Client: The target is an EVE domain-containing protein from Thermococcus.

Target sequence: MGSLAKYWIETSGPPTIDYIGKILVSPADKGYWKNMEKVSKGDIVYHYITSKGPEPVRRSFIGKSTVKEPAVQYDLDGMLDYVQSIIGENWDSRWEEFAKNRWGDYETFYIVELENFQRFSPPIPLKILKGVFRPTPMYLRSAPMKLVTMLEKGI

Starting binder: MDEKDKKLIETVISIIAKEYKEAKETVKNFSKDLKDYYEETKEITLDDVYQIFQKNSIGNDKEFNKVFEKIKKELNQ

Computed backbone of the complex, before any changes:
């Protein structure tokens, strides 16, 4: 009998859009990001894009991923190297500048590896999820089952 | 903008700027995140403020809780 998968919401915008569905990335050692420690292999992550994202995906869920590997810890340079390896030829200094400016004082970082990204076609906009989903400031949080049910049916 | 939300945002930013005037990058980051979040949702609660500050704070939780109580008192909560 297998374990039950948990359901998560990742909230992303530029510059982190470039690796959506590939990894989750955060600092460690602060309560704001503690849910990164709770992610298990086989969990499902729904990807919400903020108003800072481009049309037609802004303010929408764009798809879901499965957790391939739970959180692994890296130092700053190790995390930057990993992210660069994921983004590849599309790497630019915007993400590195963002990370160093916002996260430069952290010593450790979590990276969760994702797989099997499944894009919603079309994206599922926030406006039809009112009453079921309210965005919060949290990077990664548990998905309410009412929301999961709606996202899996395609509304 | 709802007048209640405007008062909350202005009060919070004012208090944070005063309490952290020696940490200008923290104030800048907090203010940006707060405004971005409000643009995202068109609503905001004190719990949201707590989460945004926890994300951006340099100090320990005890120091933050003192500032957070001042915010609550100023908003008559």
């Amino acid at each position: 009998m297998g374990s039950l998968a948990k359901y998560w919401i990742e909230t992303s915008g530029p510059p982190t859009i470039d690796y959506i569905g590939k990894i989750l990335v955060s600092p460690a050692d602060k309560g704001y990001w503690k849910n990164m420690e709770k992610v298990s292999k086989g969990d499902i992550v729904y990807h919400y894009i903020t108003s800072k994202g481009p049309e037609p995906v802004r303010r929408s869920f764009i798809g879901k991923s499965t957790v391939k590997e739970p959180a692994v810890q890296y130092d700053l340079d190790g995390m930057l190297d990993y992210v660069q390896s994921i983004i590849g030829e599309n790497w630019d200094s915007r993400w590195e500048e963002f990370a160093k400016n916002r996260w430069g004082d952290y010593e450790t970082f979590y990276i969760v590896e994702l797989e099997n990204f499944q894009r919603f076609s079309p994206p599922i906009p926030l406006k039809i999820l009112k009453g079921v989903f309210r965005p919060t400031p949290m990077y990664l949080r548990s998905a309410p089952m009412k929301l999961v049910t709606m996202l899996e049916k395609g509304i | 903008m709802d007048e209640k939300d405007k008062k909350l945002i202005e009060t919070v930013i004012s208090i944070i700027a005063k309490e952290y005037k020696e940490a200008k990058e923290t104030v800048k980051n907090f203010s940006k995140d707060l405004k971005d979040y409000y643009e995202e949702t068109k609503e905001i609660t004190l719990d949201d403020v707590y989460q945004i500050f926890q994300k951006n704070s340099i100090g320990n939780d005890k120091e933050f809780n003192k500032v957070f109580e001042k915010i609550k008192k100023e908003l008559n909560q």

Consultant: Every structure here is computed, and every verdict on binding comes from those predicted interfaces rather than from measurement.

Client: Imagine a variant that differs from the starting binder only by Ser57 to Ala. How would its affinity compare?

Consultant: Predicted affinity is roughly unchanged, so the starting binder remains the parent. This loop residue hydrogen-bonds to target Lys30 through its backbone, which alanine does equally well.

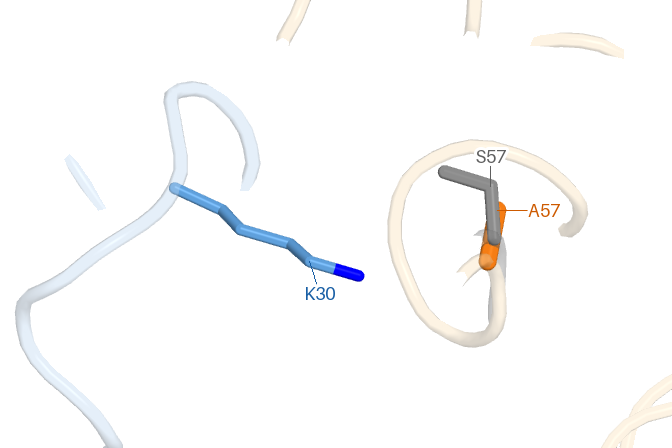
Ser57 to Ala near target Lys30, with the old side chain gray, the new one orange and target residues blue. The close-ups each come from a single predicted structure, whose polar contacts are dashed; the text follows the consensus of the predictions, so the two can differ.

Client: How do Glu40 to Tyr and Asp48 to Val look together?

Consultant: Very poor: predicted binding deteriorates sharply, with no reliable placement on the target. Glu40, in the binder's second helix, had hydrogen-bonded to target Tyr48, Ser51 and Arg59. Asp48, in its third helix, had a salt bridge with target Arg134. Both acids go at once, so neither substitution can be singled out.

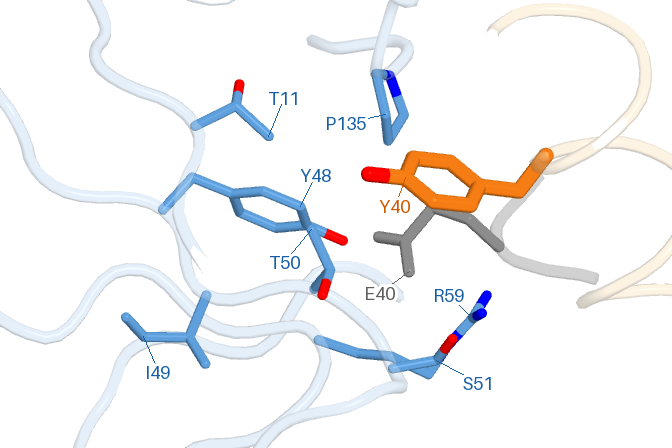
Glu40 to Tyr, overlaid on the parent's pose near target Tyr48, Ser51 and Arg59.

Client: Would Thr41 to Ala with Gln51 to Leu hurt binding?

Consultant: No, the pair should help, and this variant becomes the parent. Ala41 only grazes target Pro135, where threonine rested against it. Leu51, like the glutamine, lies against target Pro137 and Met138. Leucine plausibly suits that nonpolar patch better, but either substitution could be responsible.

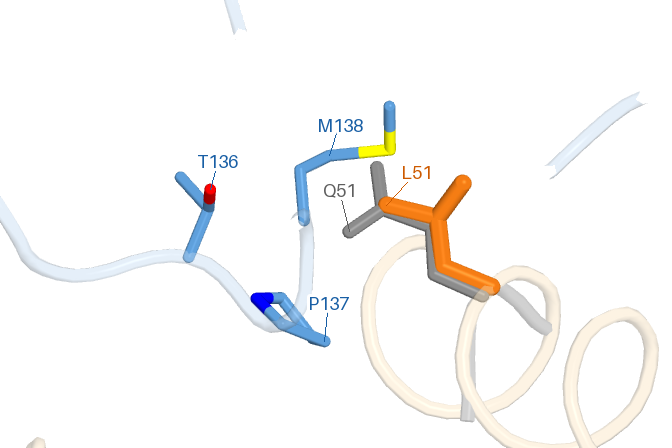
Gln51 to Leu beside target Pro137 and Met138.

Client: Does Glu40 to Arg raise binding?

Consultant: It doesn't; predicted binding falls steeply, and the complex has no dependable arrangement. In this parent, Glu40 adds a salt bridge with target Arg59 to its hydrogen bonds. Arginine probably brings both repulsion and excess bulk.

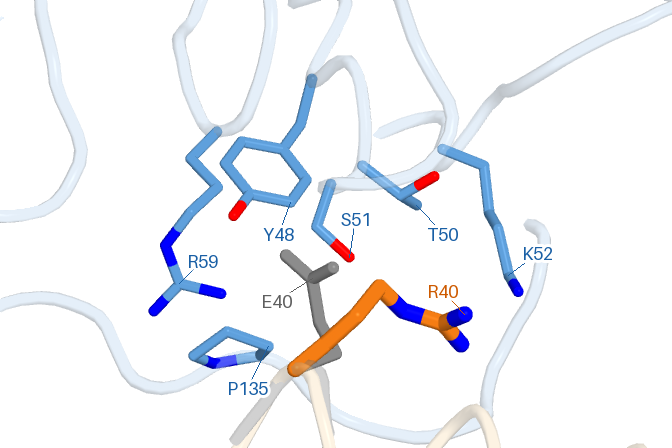
Glu40 to Arg, overlaid on the parent's pose near target Tyr48, Ser51 and Arg59.

Client: How would affinity compare with Tyr37 to His?

Consultant: It is predicted to be higher, making this the new parent. The second-helix histidine still sits against target Thr136 and Pro137, but loses tyrosine's hydrogen bonds to target Arg134 and the Pro135 backbone. Binder Ser57 also switches from target Lys30 to Tyr106. The smaller ring may seat better, though the contacts don't clearly explain the gain.

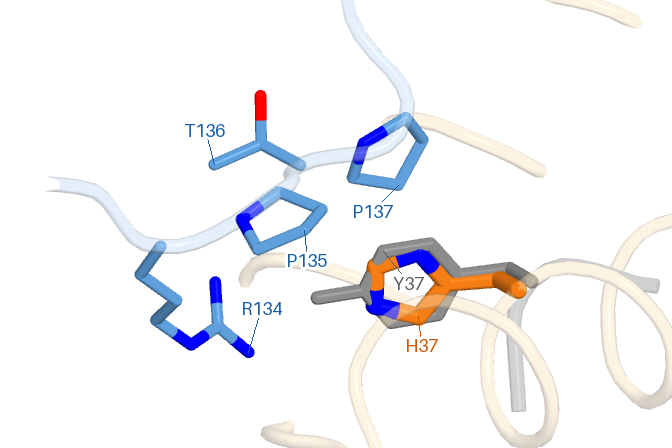
Tyr37 to His beside target Arg134, Pro135, Thr136 and Pro137.

Client: How does Asp36 to Tyr look?

Consultant: Poor; modelled binding deteriorates, so the parent stays. Tyrosine still touches target Lys52 and adds a hydrogen bond to target Thr50, but gives up aspartate's salt bridge with the lysine. The charge pairing seems to be worth more.

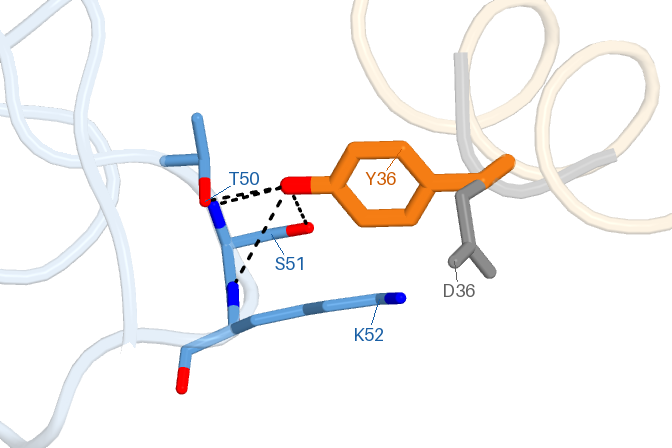
Asp36 to Tyr near target Thr50, Ser51 and Lys52.

Client: Would Asp48 to Ser hurt?

Consultant: Yes, it's predicted to hurt badly, leaving the binder's position uncertain. Aspartate paired with target Arg134 and leaned on target Pro137. Small, neutral serine cannot supply the charge and probably offers less packing.

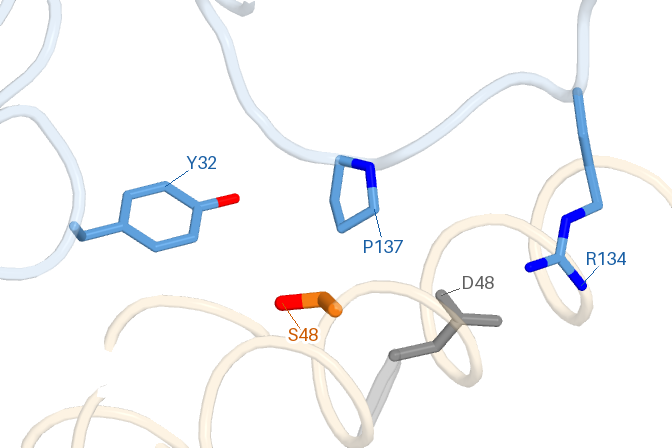
Asp48 to Ser near target Arg134 and Pro137.

Client: Does Ile44 to Met raise binding?

Consultant: It doesn't; computed binding drops greatly. Ile44, in the loop between the second and third helices, only brushes target Arg134. Methionine reaches target Thr136 and Pro137, but the binder docks differently, suggesting that the longer side chain disturbs the original fit.

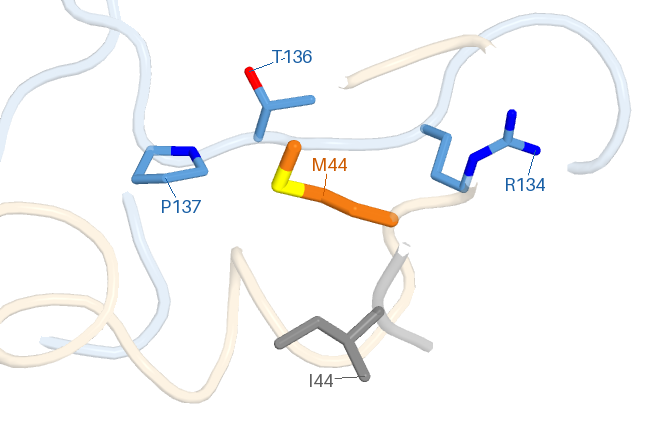
Ile44 to Met near target Arg134, Thr136 and Pro137.

Client: Imagine only Glu40 to Asp. How would affinity compare?

Consultant: Predicted affinity is higher, and this variant takes over as parent. Aspartate loses one hydrogen bond to target Ser51, but keeps those to that residue's backbone and to target Tyr48, along with the Arg59 salt bridge. Binder Ala41 now settles against target Pro135, and binder Lys42 against target Arg59. The shorter acid may let this stretch sit closer.

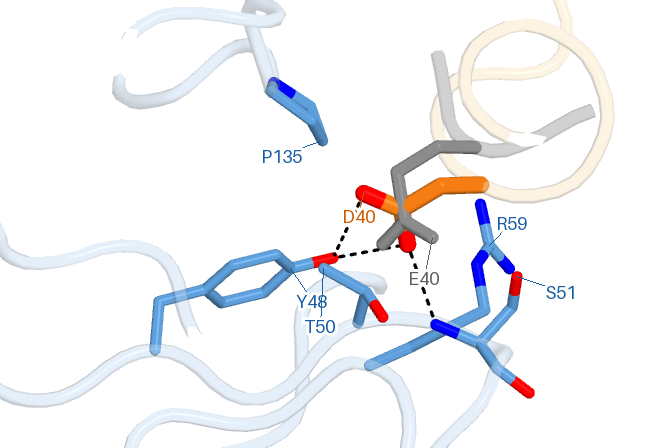
Glu40 to Asp among target Tyr48, Thr50, Ser51, Arg59 and Pro135.

Client: How does Lys18 to Ser look?

Consultant: Unremarkable, with predicted binding about the same and the parent retained. This position is in the first helix, and neither residue makes lasting contact with the target.

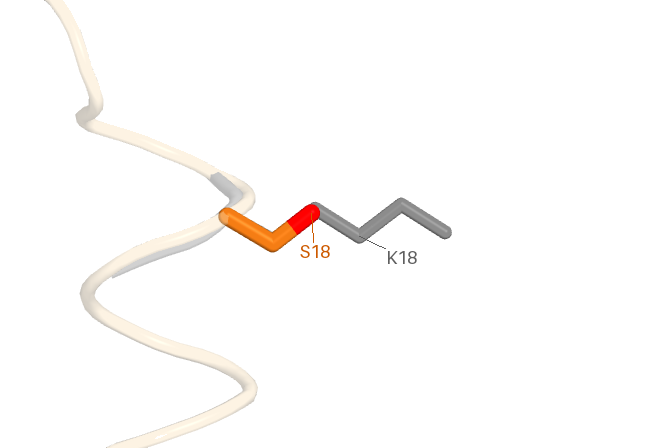
Lys18 to Ser, with no target residue close enough to draw.

Client: Would Glu25 to Gln hurt?

Consultant: No, the prediction shows no real effect. Glutamine still touches target Asn101 but loses glutamate's hydrogen bond to it. Binder Asn29 gains one to the Asn101 backbone, which may compensate.

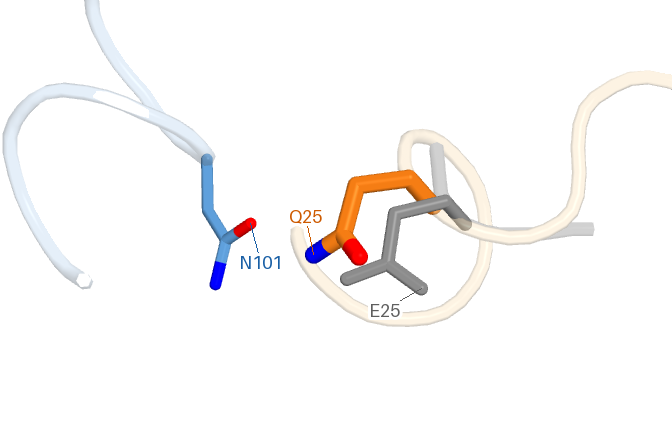
Glu25 to Gln beside target Asn101.

Client: Does Asp48 to Thr raise binding?

Consultant: It doesn't; it lowers predicted binding, though less than serine did. Threonine keeps the packing on target Pro137, perhaps softening the loss, but cannot form the salt bridge with target Arg134. Binder Glu43 also stops resting on that arginine.

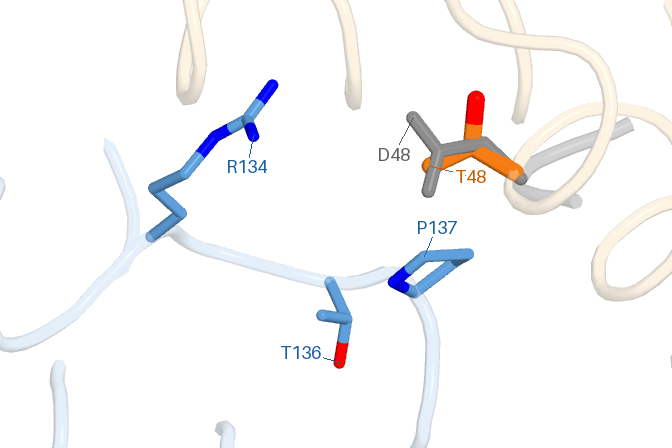
Asp48 to Thr near target Arg134, Thr136 and Pro137.

Client: How would affinity compare with Asp33 to Gln?

Consultant: It is expected to be lower. Asp33, in the second helix, forms a salt bridge with target Arg102, which neutral glutamine hardly reaches. Losing that attraction is the likely cause.

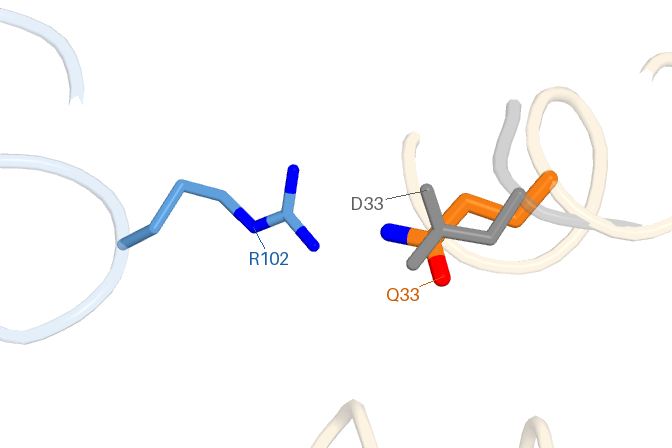
Asp33 to Gln beside target Arg102.

Client: How does Asn29 to Thr look?

Consultant: Poor, with weaker binding predicted. Threonine stays against target Arg102 but loses asparagine's hydrogen bond to target Asn101, perhaps for lack of reach. The bond from binder Ser57 to target Tyr106 disappears too.

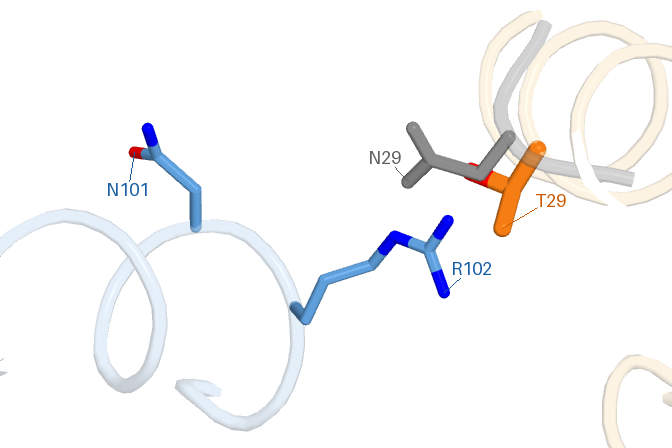
Asn29 to Thr beside target Asn101 and Arg102.

Client: Would Glu43 to Pro hurt?

Consultant: Yes, it's predicted to hurt. This loop residue trades its salt bridge and packing with target Arg134 for a backbone hydrogen bond. Binder Asp40 also loses its salt bridge with target Arg59, and binder Lys42 its contact there, so rigid proline may reshape the loop.

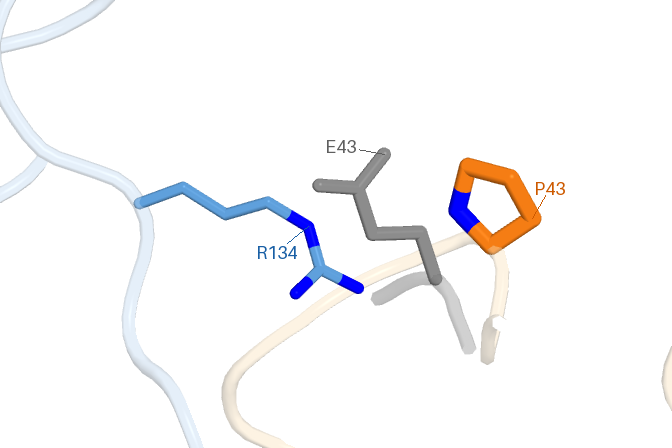
Glu43 to Pro beside target Arg134.

Client: Does Glu25 to Gln with Ser31 to Thr raise binding?

Consultant: It doesn't; predicted binding is flat. Gln25 again loses the hydrogen bond to target Asn101 while binder Asn29 gains one to its backbone. Neither serine nor threonine at binder position 31 steadily touches the target.

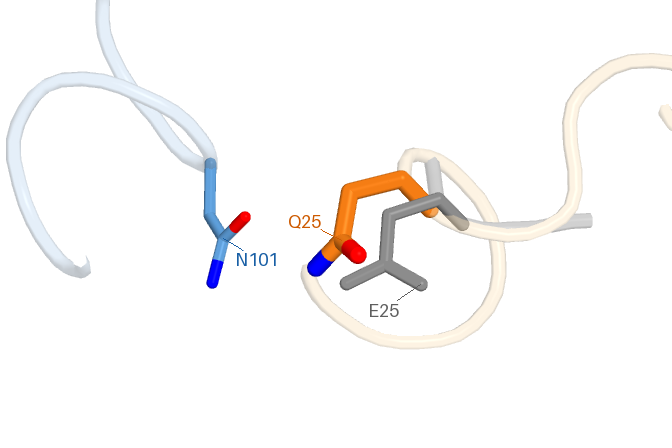
Glu25 to Gln, from the double variant, beside target Asn101.

Client: Imagine only Ile44 to Val. How would affinity compare?

Consultant: Computed affinity is comparable. Valine skims target Arg134 just as isoleucine does. Given the methionine result, this position seems to prefer a compact, branched side chain.

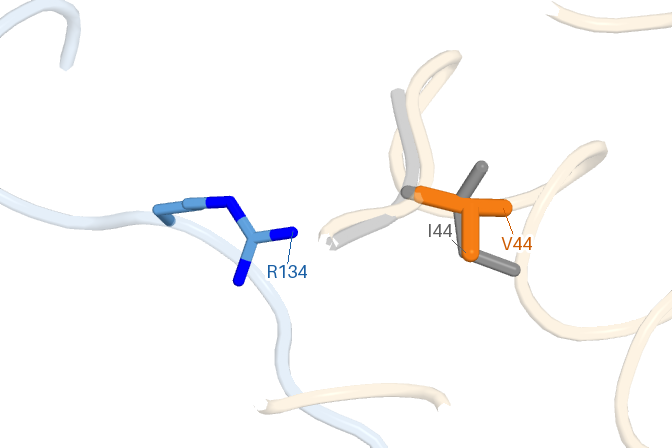
Ile44 to Val near target Arg134.

Client: How does Lys32 to Ala look?

Consultant: Unremarkable; modelled binding hardly moves. Alanine removes a positive charge near target Arg102 and makes no steady contact itself. Any repulsion was probably mild, as a flexible lysine can turn away.

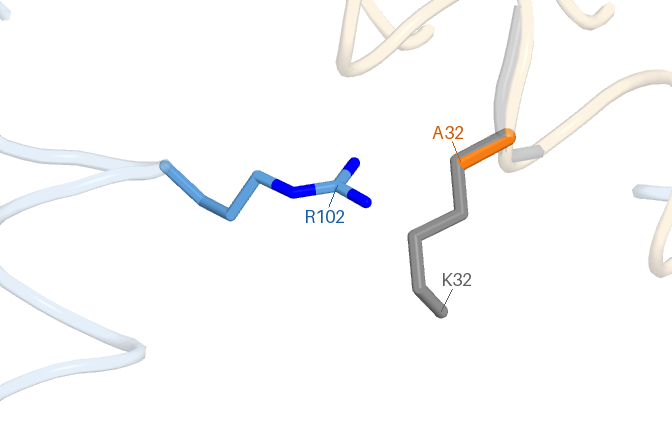
Lys32 to Ala near target Arg102.

Client: Would Ser57 to Arg hurt?

Consultant: No, little effect is predicted, and the parent stays. Arginine keeps the hydrogen bond to target Tyr106, lies against that residue and adds a salt bridge with target Asp105. The contacts don't explain why this brings no gain.

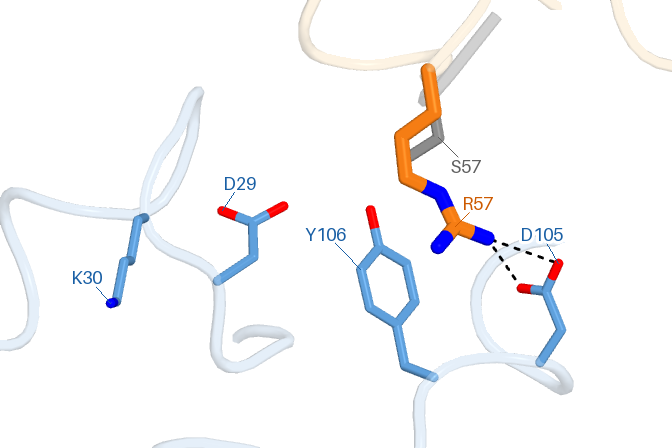
Ser57 to Arg near target Lys30, Asp105 and Tyr106.

Client: Which design is best overall?

Consultant: The one carrying Tyr37 to His, Glu40 to Asp, Thr41 to Ala and Gln51 to Leu. It is predicted to bind far better than the starting binder, with a confidently modelled interface.

Final binder: MDEKDKKLIETVISIIAKEYKEAKETVKNFSKDLKDHYEDAKEITLDDVYLIFQKNSIGNDKEFNKVFEKIKKELNQ

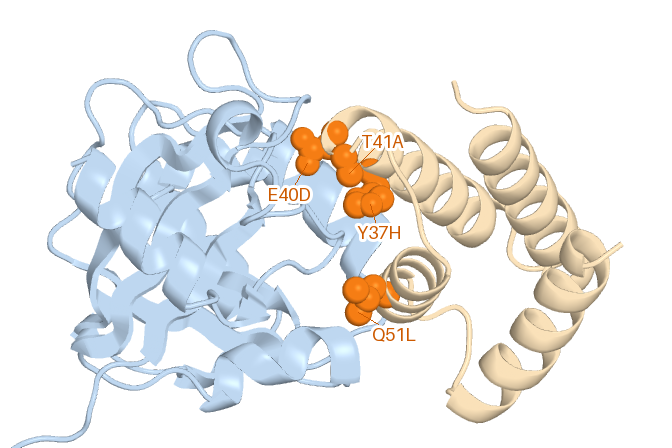
The whole final complex, with the target pale blue, the binder pale orange and side chains that differ from the start as orange spheres.

Client: What does this target want from a binder?

Consultant: The predictions favor acids facing its positive residues: binder Asp33 for target Arg102, Asp36 for target Lys52, and Glu43 and Asp48 for target Arg134. Binder position 40 needs an acid too, preferably the shorter aspartate, among target Tyr48, Ser51 and Arg59.

Against the target's loop from Pro135 to Met138, they favor the binder's His37 and the nonpolar pair Ala41 and Leu51, alongside the untested Ile52. Binder Asn29 is worth keeping for its hydrogen bond to target Asn101, while binder positions 18, 25, 31, 32 and 57 tolerate the substitutions tried.

The predictions argue against neutralizing those five acids, and against arginine at binder position 40, proline at 43 or methionine at 44. An added contact does not reliably improve predicted binding, particularly when it costs a salt bridge.